# A nanobody against a Pseudomonas AraC/XylS-type domain

The target was an HTH araC/xylS-type domain-containing protein from the Pseudomonas aeruginosa group, possibly a single domain of it. No binder here was made or assayed; every structure and binding effect is a prediction.

Target sequence: MARFHSLFLAETGQTPMDYARSRRLHQAHELLLESSLAVGEIAARVGYASQSAFTAALVREFGVTPRQLRRESRDKTG

Starting nanobody: EVQLVESGGGVVQPGGSLRLSCVASRIISSIDYMAWYRQTPGNQRDWLATILGSGSTYYADSVKGRFTVSRDNAKNTVYLQMNSLRPEDTALYYCRDLRGNYWGQGTLVTVSS

A model of the two together, with the target as the first chain:
């Protein structure tokens, strides 16, 4: 386990758990941009027990809240 | 083909400045959701800055006021201007296309006297 984590970190720049979290957050990012699902529904779909935990994780990973991302997306022509 | 190429890293003294560049290839359809990260050995990548299509920018507390992200659409390039550099800023710096989830290969910044 420790050797796998070290090799994974060297290859990806992330631990396996951080990599899985990052993939789920990217999926949430796509849902925020492409759908009208409520933020809480998206949080649940990507495995967060609360909307606040989801928002904190999104900010840590991408630097934006779900609301900020949706406002920017909807204001874009393209 | 490589989708994102970082450059501009190097060795600089504490208090110095560097500007990093991230050039997106033609297969990147837009650079309207881009971010910068950095990584030290043995640690995960840390988020630093994000620039959105509107031009809105967001920064991690550790770099706010010292780093500035910007974009030049004509050159298909995103920049990270790093001022007041500290030894703790020594890291491999990556850009990321948040829309397509592409990463560059990184450019090394070393801050040392």
């Amino acid at each position: 386990m420790a050797r796998f984590h070290s090799l994974f970190l060297a290859e990806t720049g992330q631990t396996p758990m951080d990599y899985a979290r990052s993939r789920r957050l990217h999926q949430a990012h796509e849902l925020l941009l492409e759908s009208s699902l409520a933020v809480g529904e998206i949080a649940a779909r990507v495995g967060y027990a609360s909307q606040s935990a989801f928002t904190a994780a999104l900010v840590r990973e991408f630097g934006v809240t779900p609301r900020q991302l949706r406002r920017e997306s909807r204001d874009k022509t393209g | 083909e490589v989708q994102l190429v970082e450059s501009g890293g190097g060795v600089v003294q504490p208090g110095g400045s560097l500007r990093l560049s991230c050039v997106a290839s033609r297969i990147i359809s837009s650079i309207d959701y881009m971010a910068w990260y950095r990584q030290t050995p043995g640690n995960q990548r840390d988020w630093l800055a994000t620039i959105l299509g509107s031009g809105s920018t967001y920064y991690a507390d550790s770099v706010k006021g010292r780093f500035t992200v910007s974009r030049d659409n004509a050159k298909n390039t995103v920049y990270l201007q790093m001022n007041s550099l500290r030894p703790e800023d020594t890291a491999l710096y990556y850009c990321r296309d948040l829309r397509g989830n592409y990463w560059g290969q990184g450019t090394l910044v070393t801050v040392s006297s």

Residues are numbered sequentially along each chain, not by an antibody scheme. The starting binder used both its loops and its framework. Its Tyr37, Trp47 and CDR2 Thr50 met the target's Glu61 to Gly63, and the rest of CDR2 reached Val64, Gln68 and Glu72. CDR1 lay by the target's Leu69 and Lys76, and CDR3 by His26, Glu61 and Phe62.

Every replacement was made in the binder, starting from the best design so far, called the incumbent.

## CDR2 and its CDR3 neighbours

Trial 1 changed Thr50 to Phe. The threonine had hydrogen-bonded to the backbone of the target's Phe62. Computed binding fell sharply, and no reliable pose emerged. A ring cannot make that bond and probably lacked room.

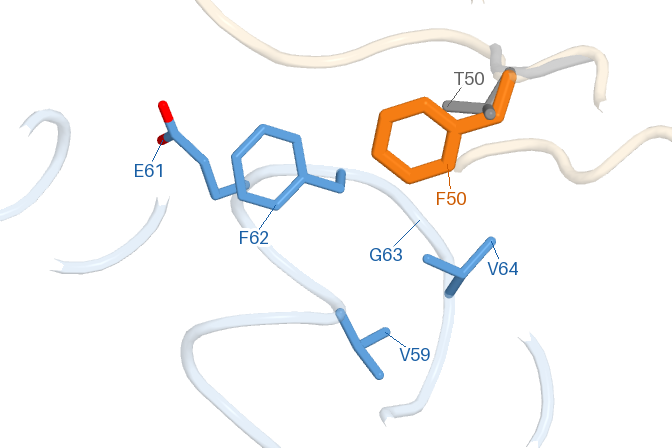
Thr50 to Phe, overlaid on the earlier pose near target Phe62 and Gly63, with the old side chain gray, the new one orange and target residues blue. Each close-up shows one of several predicted models, with close polar atoms joined by dashes; some don't hold up in repeat predictions, and the text doesn't count them.

Trial 2 combined Gly53 to Tyr with Leu98 to Asn. The glycine had grazed the target's Lys76, and the leucine had rested on Phe62. Computed binding was about level, so the incumbent stayed. Tyr53 reached the target's Glu72 and Ser73, but Asn98 only brushed His29 and Phe62, and binder Arg96 traded its Glu61 salt bridge for a hydrogen bond to His26. Gains and losses may have cancelled.

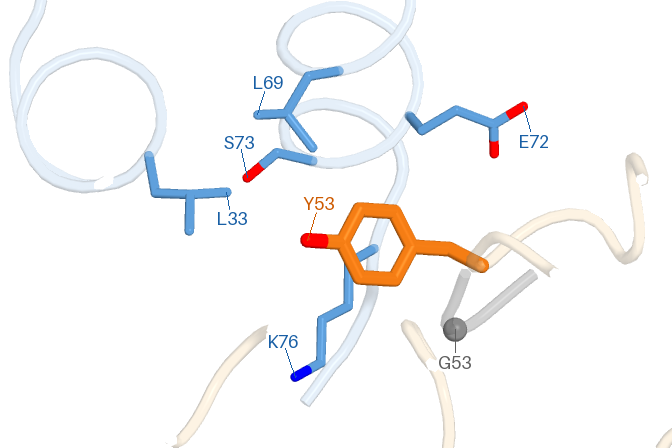
Gly53 to Tyr near target Glu72, Ser73 and Lys76.

Trial 3 replaced Tyr58, which lay against the target's Val64 and Gln68, with Pro. By the model, this design was more likely to bind, and it became the incumbent. Pro58 hardly reached the target's Gly63, so contacts do not explain the gain; proline may have stiffened the end of CDR2.

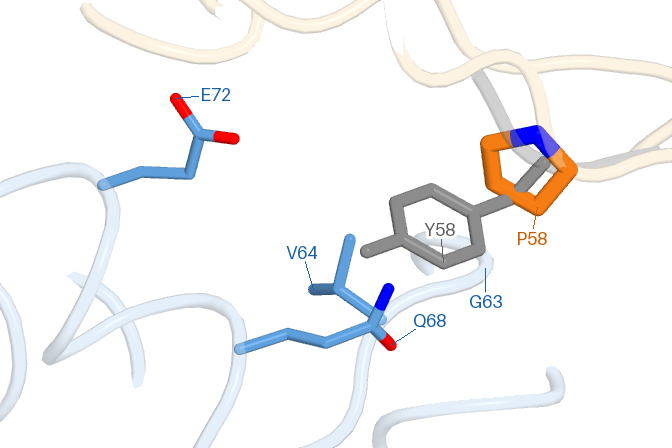
Tyr58 to Pro near target Gly63, Val64 and Gln68.

Trial 4 tried Leu52 to Arg, where the leucine touched the target's Val64 and Glu72. Computed binding dropped steeply, leaving no dependable pose. Despite the nearby glutamate, a long, charged side chain seemed ill suited to this partly nonpolar patch.

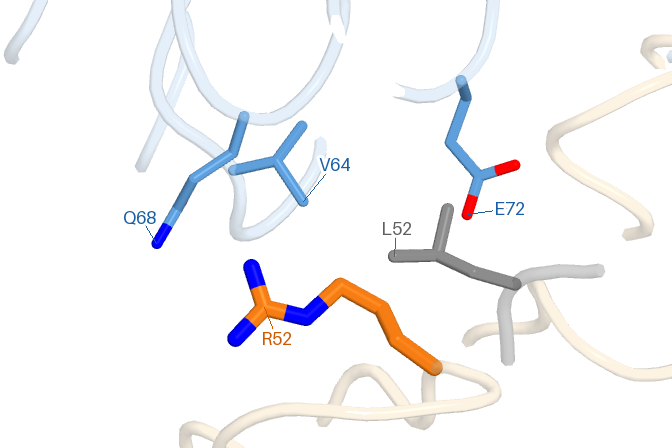
Leu52 to Arg near target Val64, Gln68 and Glu72.

In trial 5, Asn101 to Asp altered a residue resting on the target's His26. The variant was about as likely to bind, by the model, and was not kept. Asp101 held that contact and added a hydrogen bond to His26, suggesting that either small polar residue fitted.

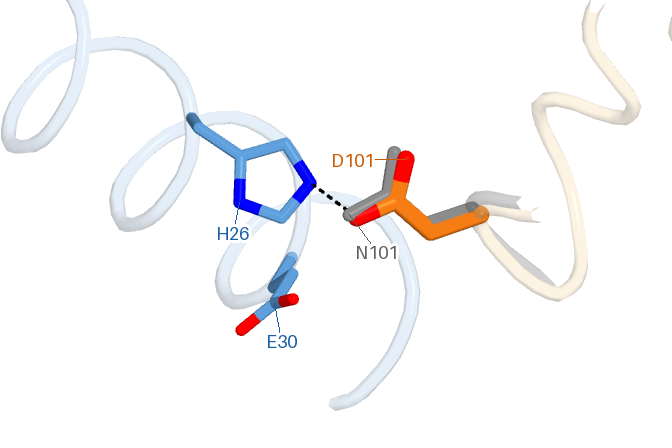
Asn101 to Asp near target His26 and Glu30.

Trial 6 changed Thr50 to Gln, at the hydrogen bond to the target's Phe62 backbone. The model rated binding far less likely and could not place the binder with confidence. Glutamine can also donate hydrogen bonds, so its length was the likelier problem.

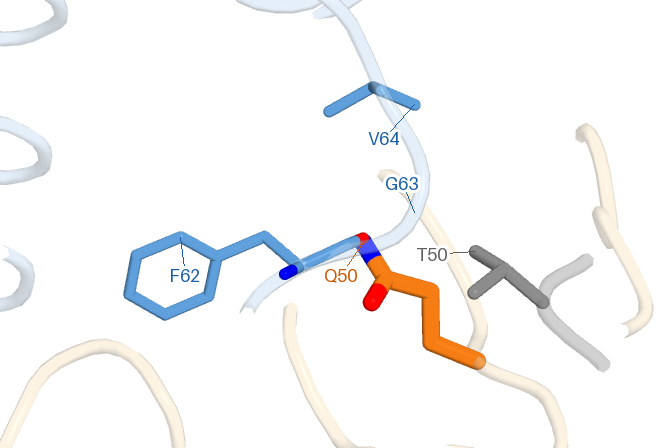
Thr50 to Gln near target Phe62, Gly63 and Val64.

## The target's His26 to Glu34 helix and adjoining surface

Trial 7 paired Tyr33 to Arg with Leu52 to Tyr. In the incumbent, Tyr33 hydrogen-bonded to the target's His29 and touched Leu69, while Leu52 met Val64 and Glu72. Computed binding went up, and both replacements were carried forward.

The pose shifted. Arg33 formed salt bridges with the target's Glu30 and Glu34 and lay along Leu33. Tyr52 took over the His29 bond and nestled against Leu69 and Glu72. Binder Trp47 now bonded to the Phe62 backbone in place of Thr50, and Pro58 met Val64. The pair plausibly added charge pairing while keeping a tyrosine at His29, though neither can be credited alone.

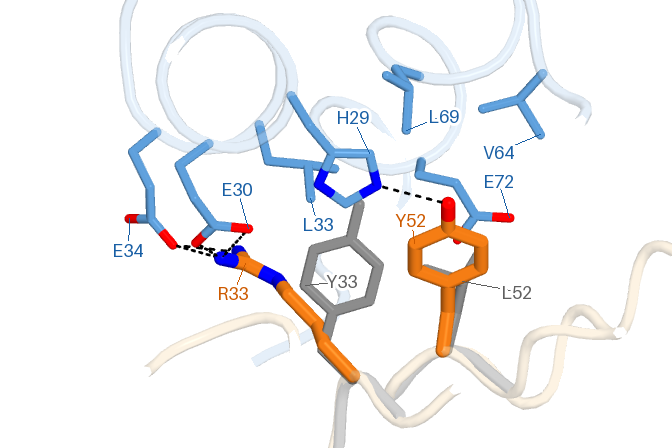
Tyr33 to Arg and Leu52 to Tyr near target His29, Glu30, Glu34 and Leu69.

Trial 8 made Arg33 to Leu and Ser54 to Leu. The arginine had paired with the target's Glu30 and Glu34, and the serine had hydrogen-bonded to Glu72. Binding became much less likely, by the model. Both leucines only skimmed the target, and Tyr52 lost its His29 bond. Nonpolar side chains probably had little to offer these acidic sites.

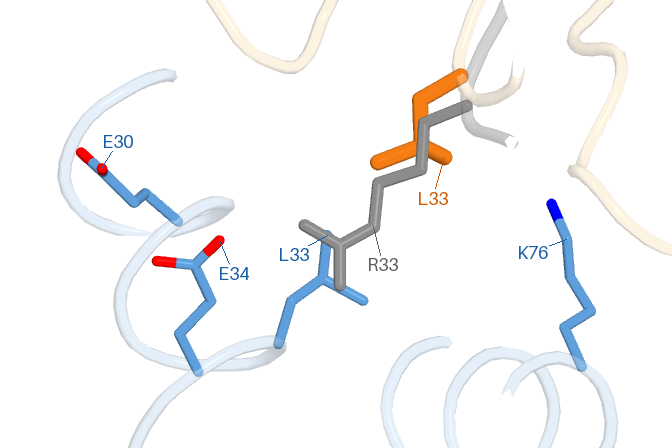
Arg33 to Leu near target Glu30, Leu33 and Glu34.

Trial 9 took Asn101 to Trp, beside the target's His26. Computed binding went far down. Yet Trp101 spread across the target's Tyr19, Ser22, Arg23 and His26 and hydrogen-bonded to Tyr19. These contacts do not explain the loss, although the bulk may have strained CDR3.

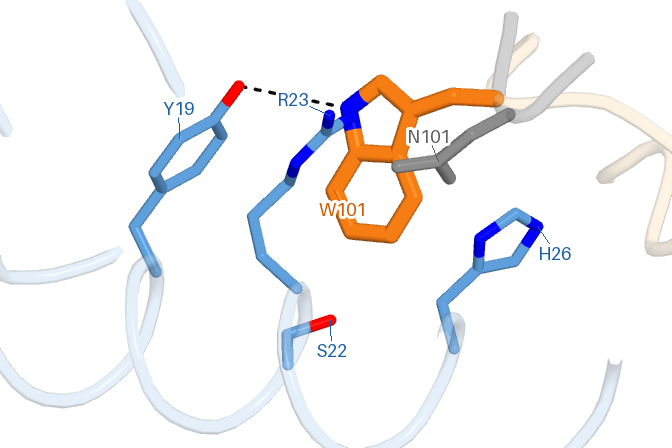
Asn101 to Trp near target Tyr19, Ser22, Arg23 and His26.

## CDR3 and CDR2 around the target's His29 and Phe62

Trial 10 joined Arg96 to Asn with Leu98 to Arg. Both old residues touched the target's Phe62. Arg96 also paired with Glu61, while Leu98 met His29 and bonded to His26 through its backbone. There was a large fall in computed binding, with no trustworthy pose. Removing the salt bridge, putting charge at a nonpolar contact, or both could have been responsible.

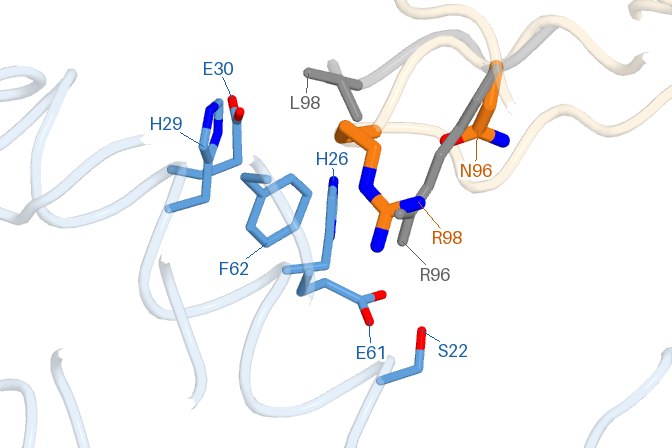
Arg96 to Asn and Leu98 to Arg, overlaid on the earlier pose near target His29, Glu61 and Phe62.

Trial 11 changed Tyr52 to Lys. The tyrosine had bonded to the target's His29 and lain against Leu69 and Glu72. The variant was far less likely to bind, by the model, and its placement was uncertain. As with arginine, a flexible cation appeared a poor substitute for an uncharged packing surface.

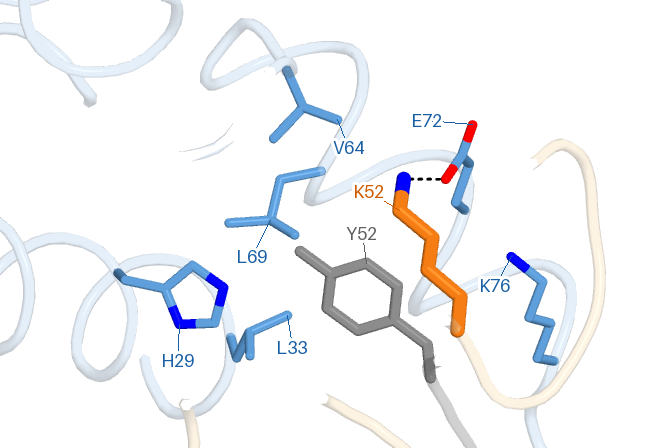
Tyr52 to Lys near target His29, Leu69 and Glu72.

Trial 12 shortened Leu98 to Val, where it met the target's His29 and Phe62. Computed binding plunged, and no convincing pose was found. Valine branches next to the backbone and may have fallen short or distorted the loop. Asparagine, tolerated in an earlier design alongside Tyr53, branches where leucine does, so shape may have mattered more than hydrophobicity.

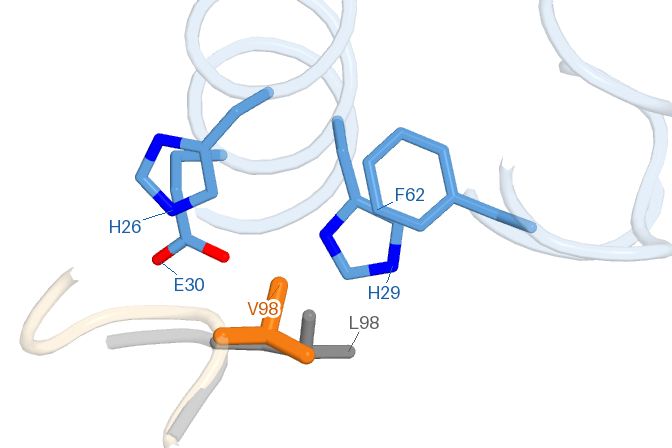
Leu98 to Val, overlaid on the earlier pose near target His26, His29 and Phe62.

Trial 13 tested Ser54 to Asp, at the hydrogen bond to the target's Glu72. Computed binding went down. The pose shifted, Asp54 made only glancing contact with Glu72, and Tyr52 lost touch with it. Repulsion between the carboxylates was the likely cause.

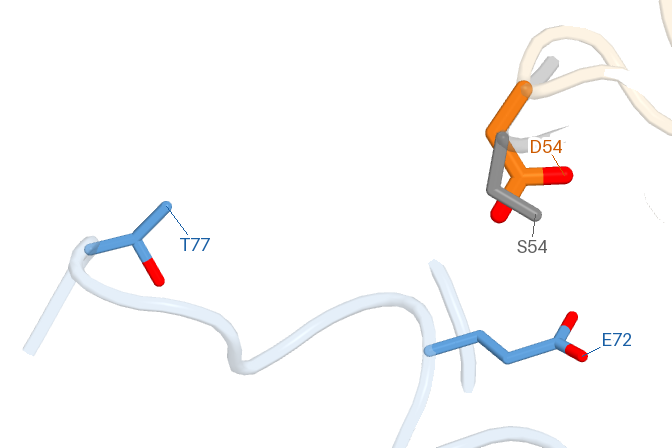
Ser54 to Asp near target Glu72 and Thr77.

Trial 14 combined Pro58 to Met with Asn101 to Tyr. The old residues had touched the target's Val64 and His26, respectively. The model judged binding much less likely and offered no firm pose. A ring at 101 echoed the tryptophan result, but losing the proline may also have contributed.

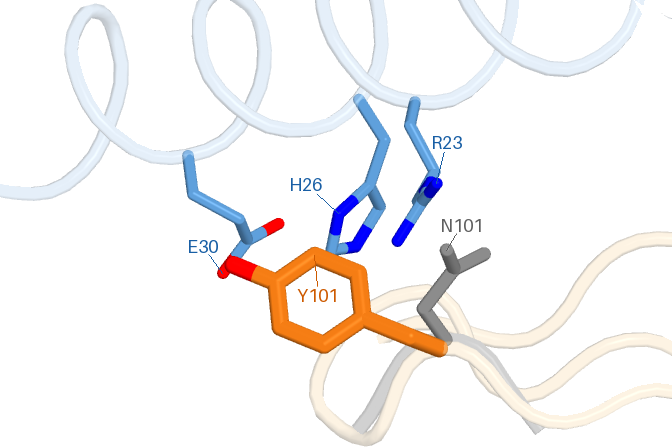
Asn101 to Tyr, overlaid on the earlier pose near target Arg23, His26 and Glu30.

Trial 15, Tyr52 to Gly, removed the side chain that met the target's His29, Leu69 and Glu72. This design was less likely to bind, by the model. Gly52 made no lasting contact, and the binder also lost the links from Arg33 to Glu34, Ser54 to Glu72 and Pro58 to Val64. The ring apparently supported its neighbours, though an empty site cost less than lysine.

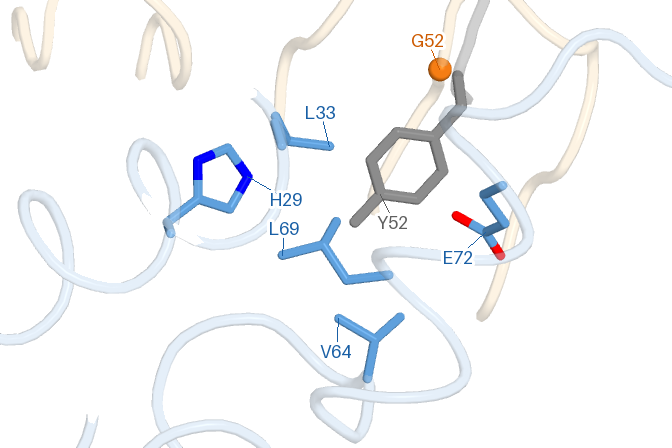
Tyr52 to Gly near target His29, Leu69 and Glu72.

## CDR1, CDR2 and the CDR3 edge

Trial 16 changed Ile28 to Thr, at a CDR1 position with no consistent target contact. Computed binding rose, making this the new incumbent. Thr28 also stayed clear of the target, so the interface offers no explanation; an effect on the loop itself was possible.

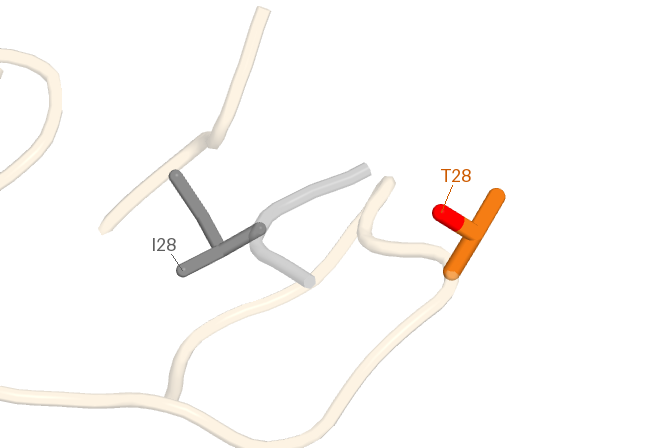
Ile28 to Thr, with no target residue close enough to be drawn.

Trial 17 made Thr50 to Tyr, where the threonine now only brushed the target's Phe62. Computed binding decreased greatly, and the pose was unresolved. With phenylalanine and glutamine, this suggested that the site lacked space for larger residues, whether or not threonine made its hydrogen bond.

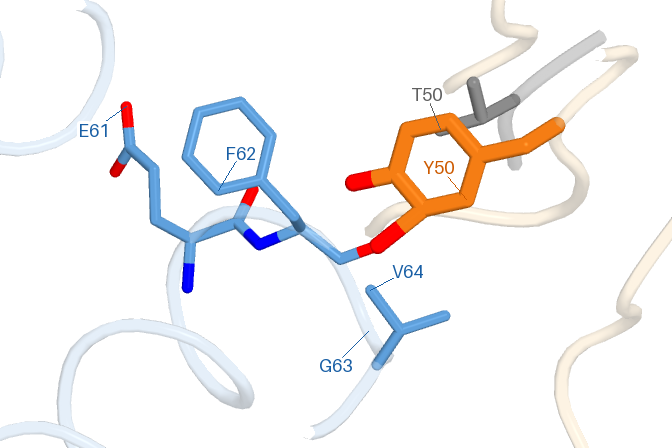
Thr50 to Tyr near target Glu61, Phe62 and Gly63.

Trial 18 paired Tyr52 to Met with Asn101 to Phe. The tyrosine had engaged the target's His29, Leu69 and Glu72, and the asparagine His26. Binding was far less likely, by the model. Met52 retained only the Glu72 contact, Phe101 spread over the patch that tryptophan had covered, and Arg33 lost its salt bridges. Either replacement could have unsettled the fit.

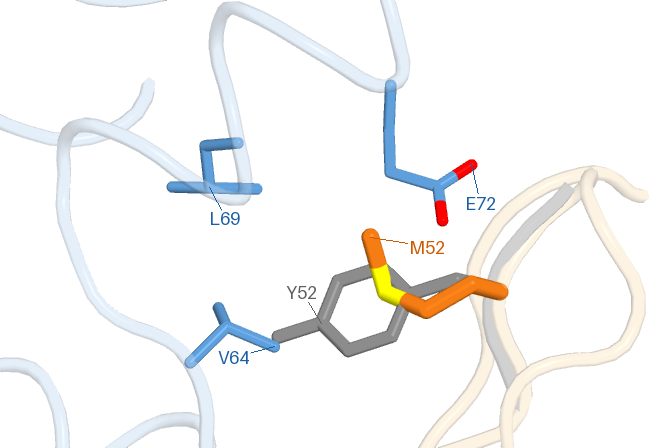
Tyr52 to Met near target Val64, Leu69 and Glu72.

## The whole complex

The best design came from trial 16 and carried Ile28 to Thr, Tyr33 to Arg, Leu52 to Tyr and Tyr58 to Pro. By the model it was far more likely to bind than the start, although confidence in its interface was only moderate.

Final nanobody: EVQLVESGGGVVQPGGSLRLSCVASRITSSIDRMAWYRQTPGNQRDWLATIYGSGSTPYADSVKGRFTVSRDNAKNTVYLQMNSLRPEDTALYYCRDLRGNYWGQGTLVTVSS

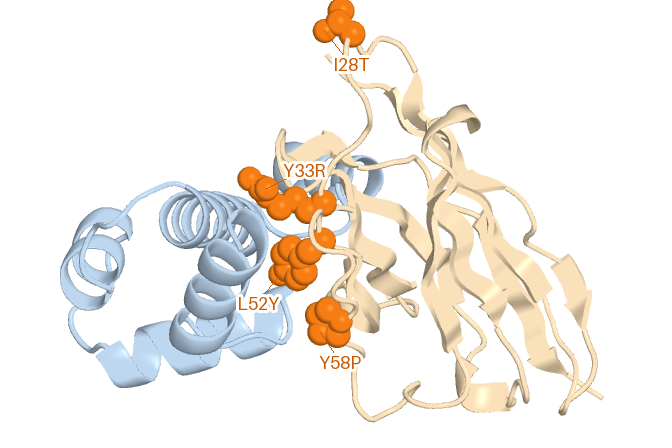
The final complex, with the target pale blue, the binder pale orange and side chains that differ from the start as orange spheres.

## What the target wants

The predictions favored matching the target's glutamates: binder Arg33 for Glu30 and Glu34, Arg96 for Glu61, and a small hydrogen-bond donor, Ser54, for Glu72. They favored Tyr52 against the target's His29 and Leu69, and Leu98 against His29 and Phe62. Proline at 58 and threonine at 28 also helped, for reasons the contacts left open.

In the framework, Tyr37 and Trp47 bonded to the target's backbone at Glu61 and Phe62, and Asp46 paired with Arg60, though none was varied. Binder Arg33 and Arg99 remained close to the like-charged target Lys76.

The predictions argued against larger residues at binder position 50, positive charge or glycine at 52, aspartate at 54, valine at 98, and aromatic rings at 101, where small polar residues fared better. Extra contact area alone did not raise computed binding.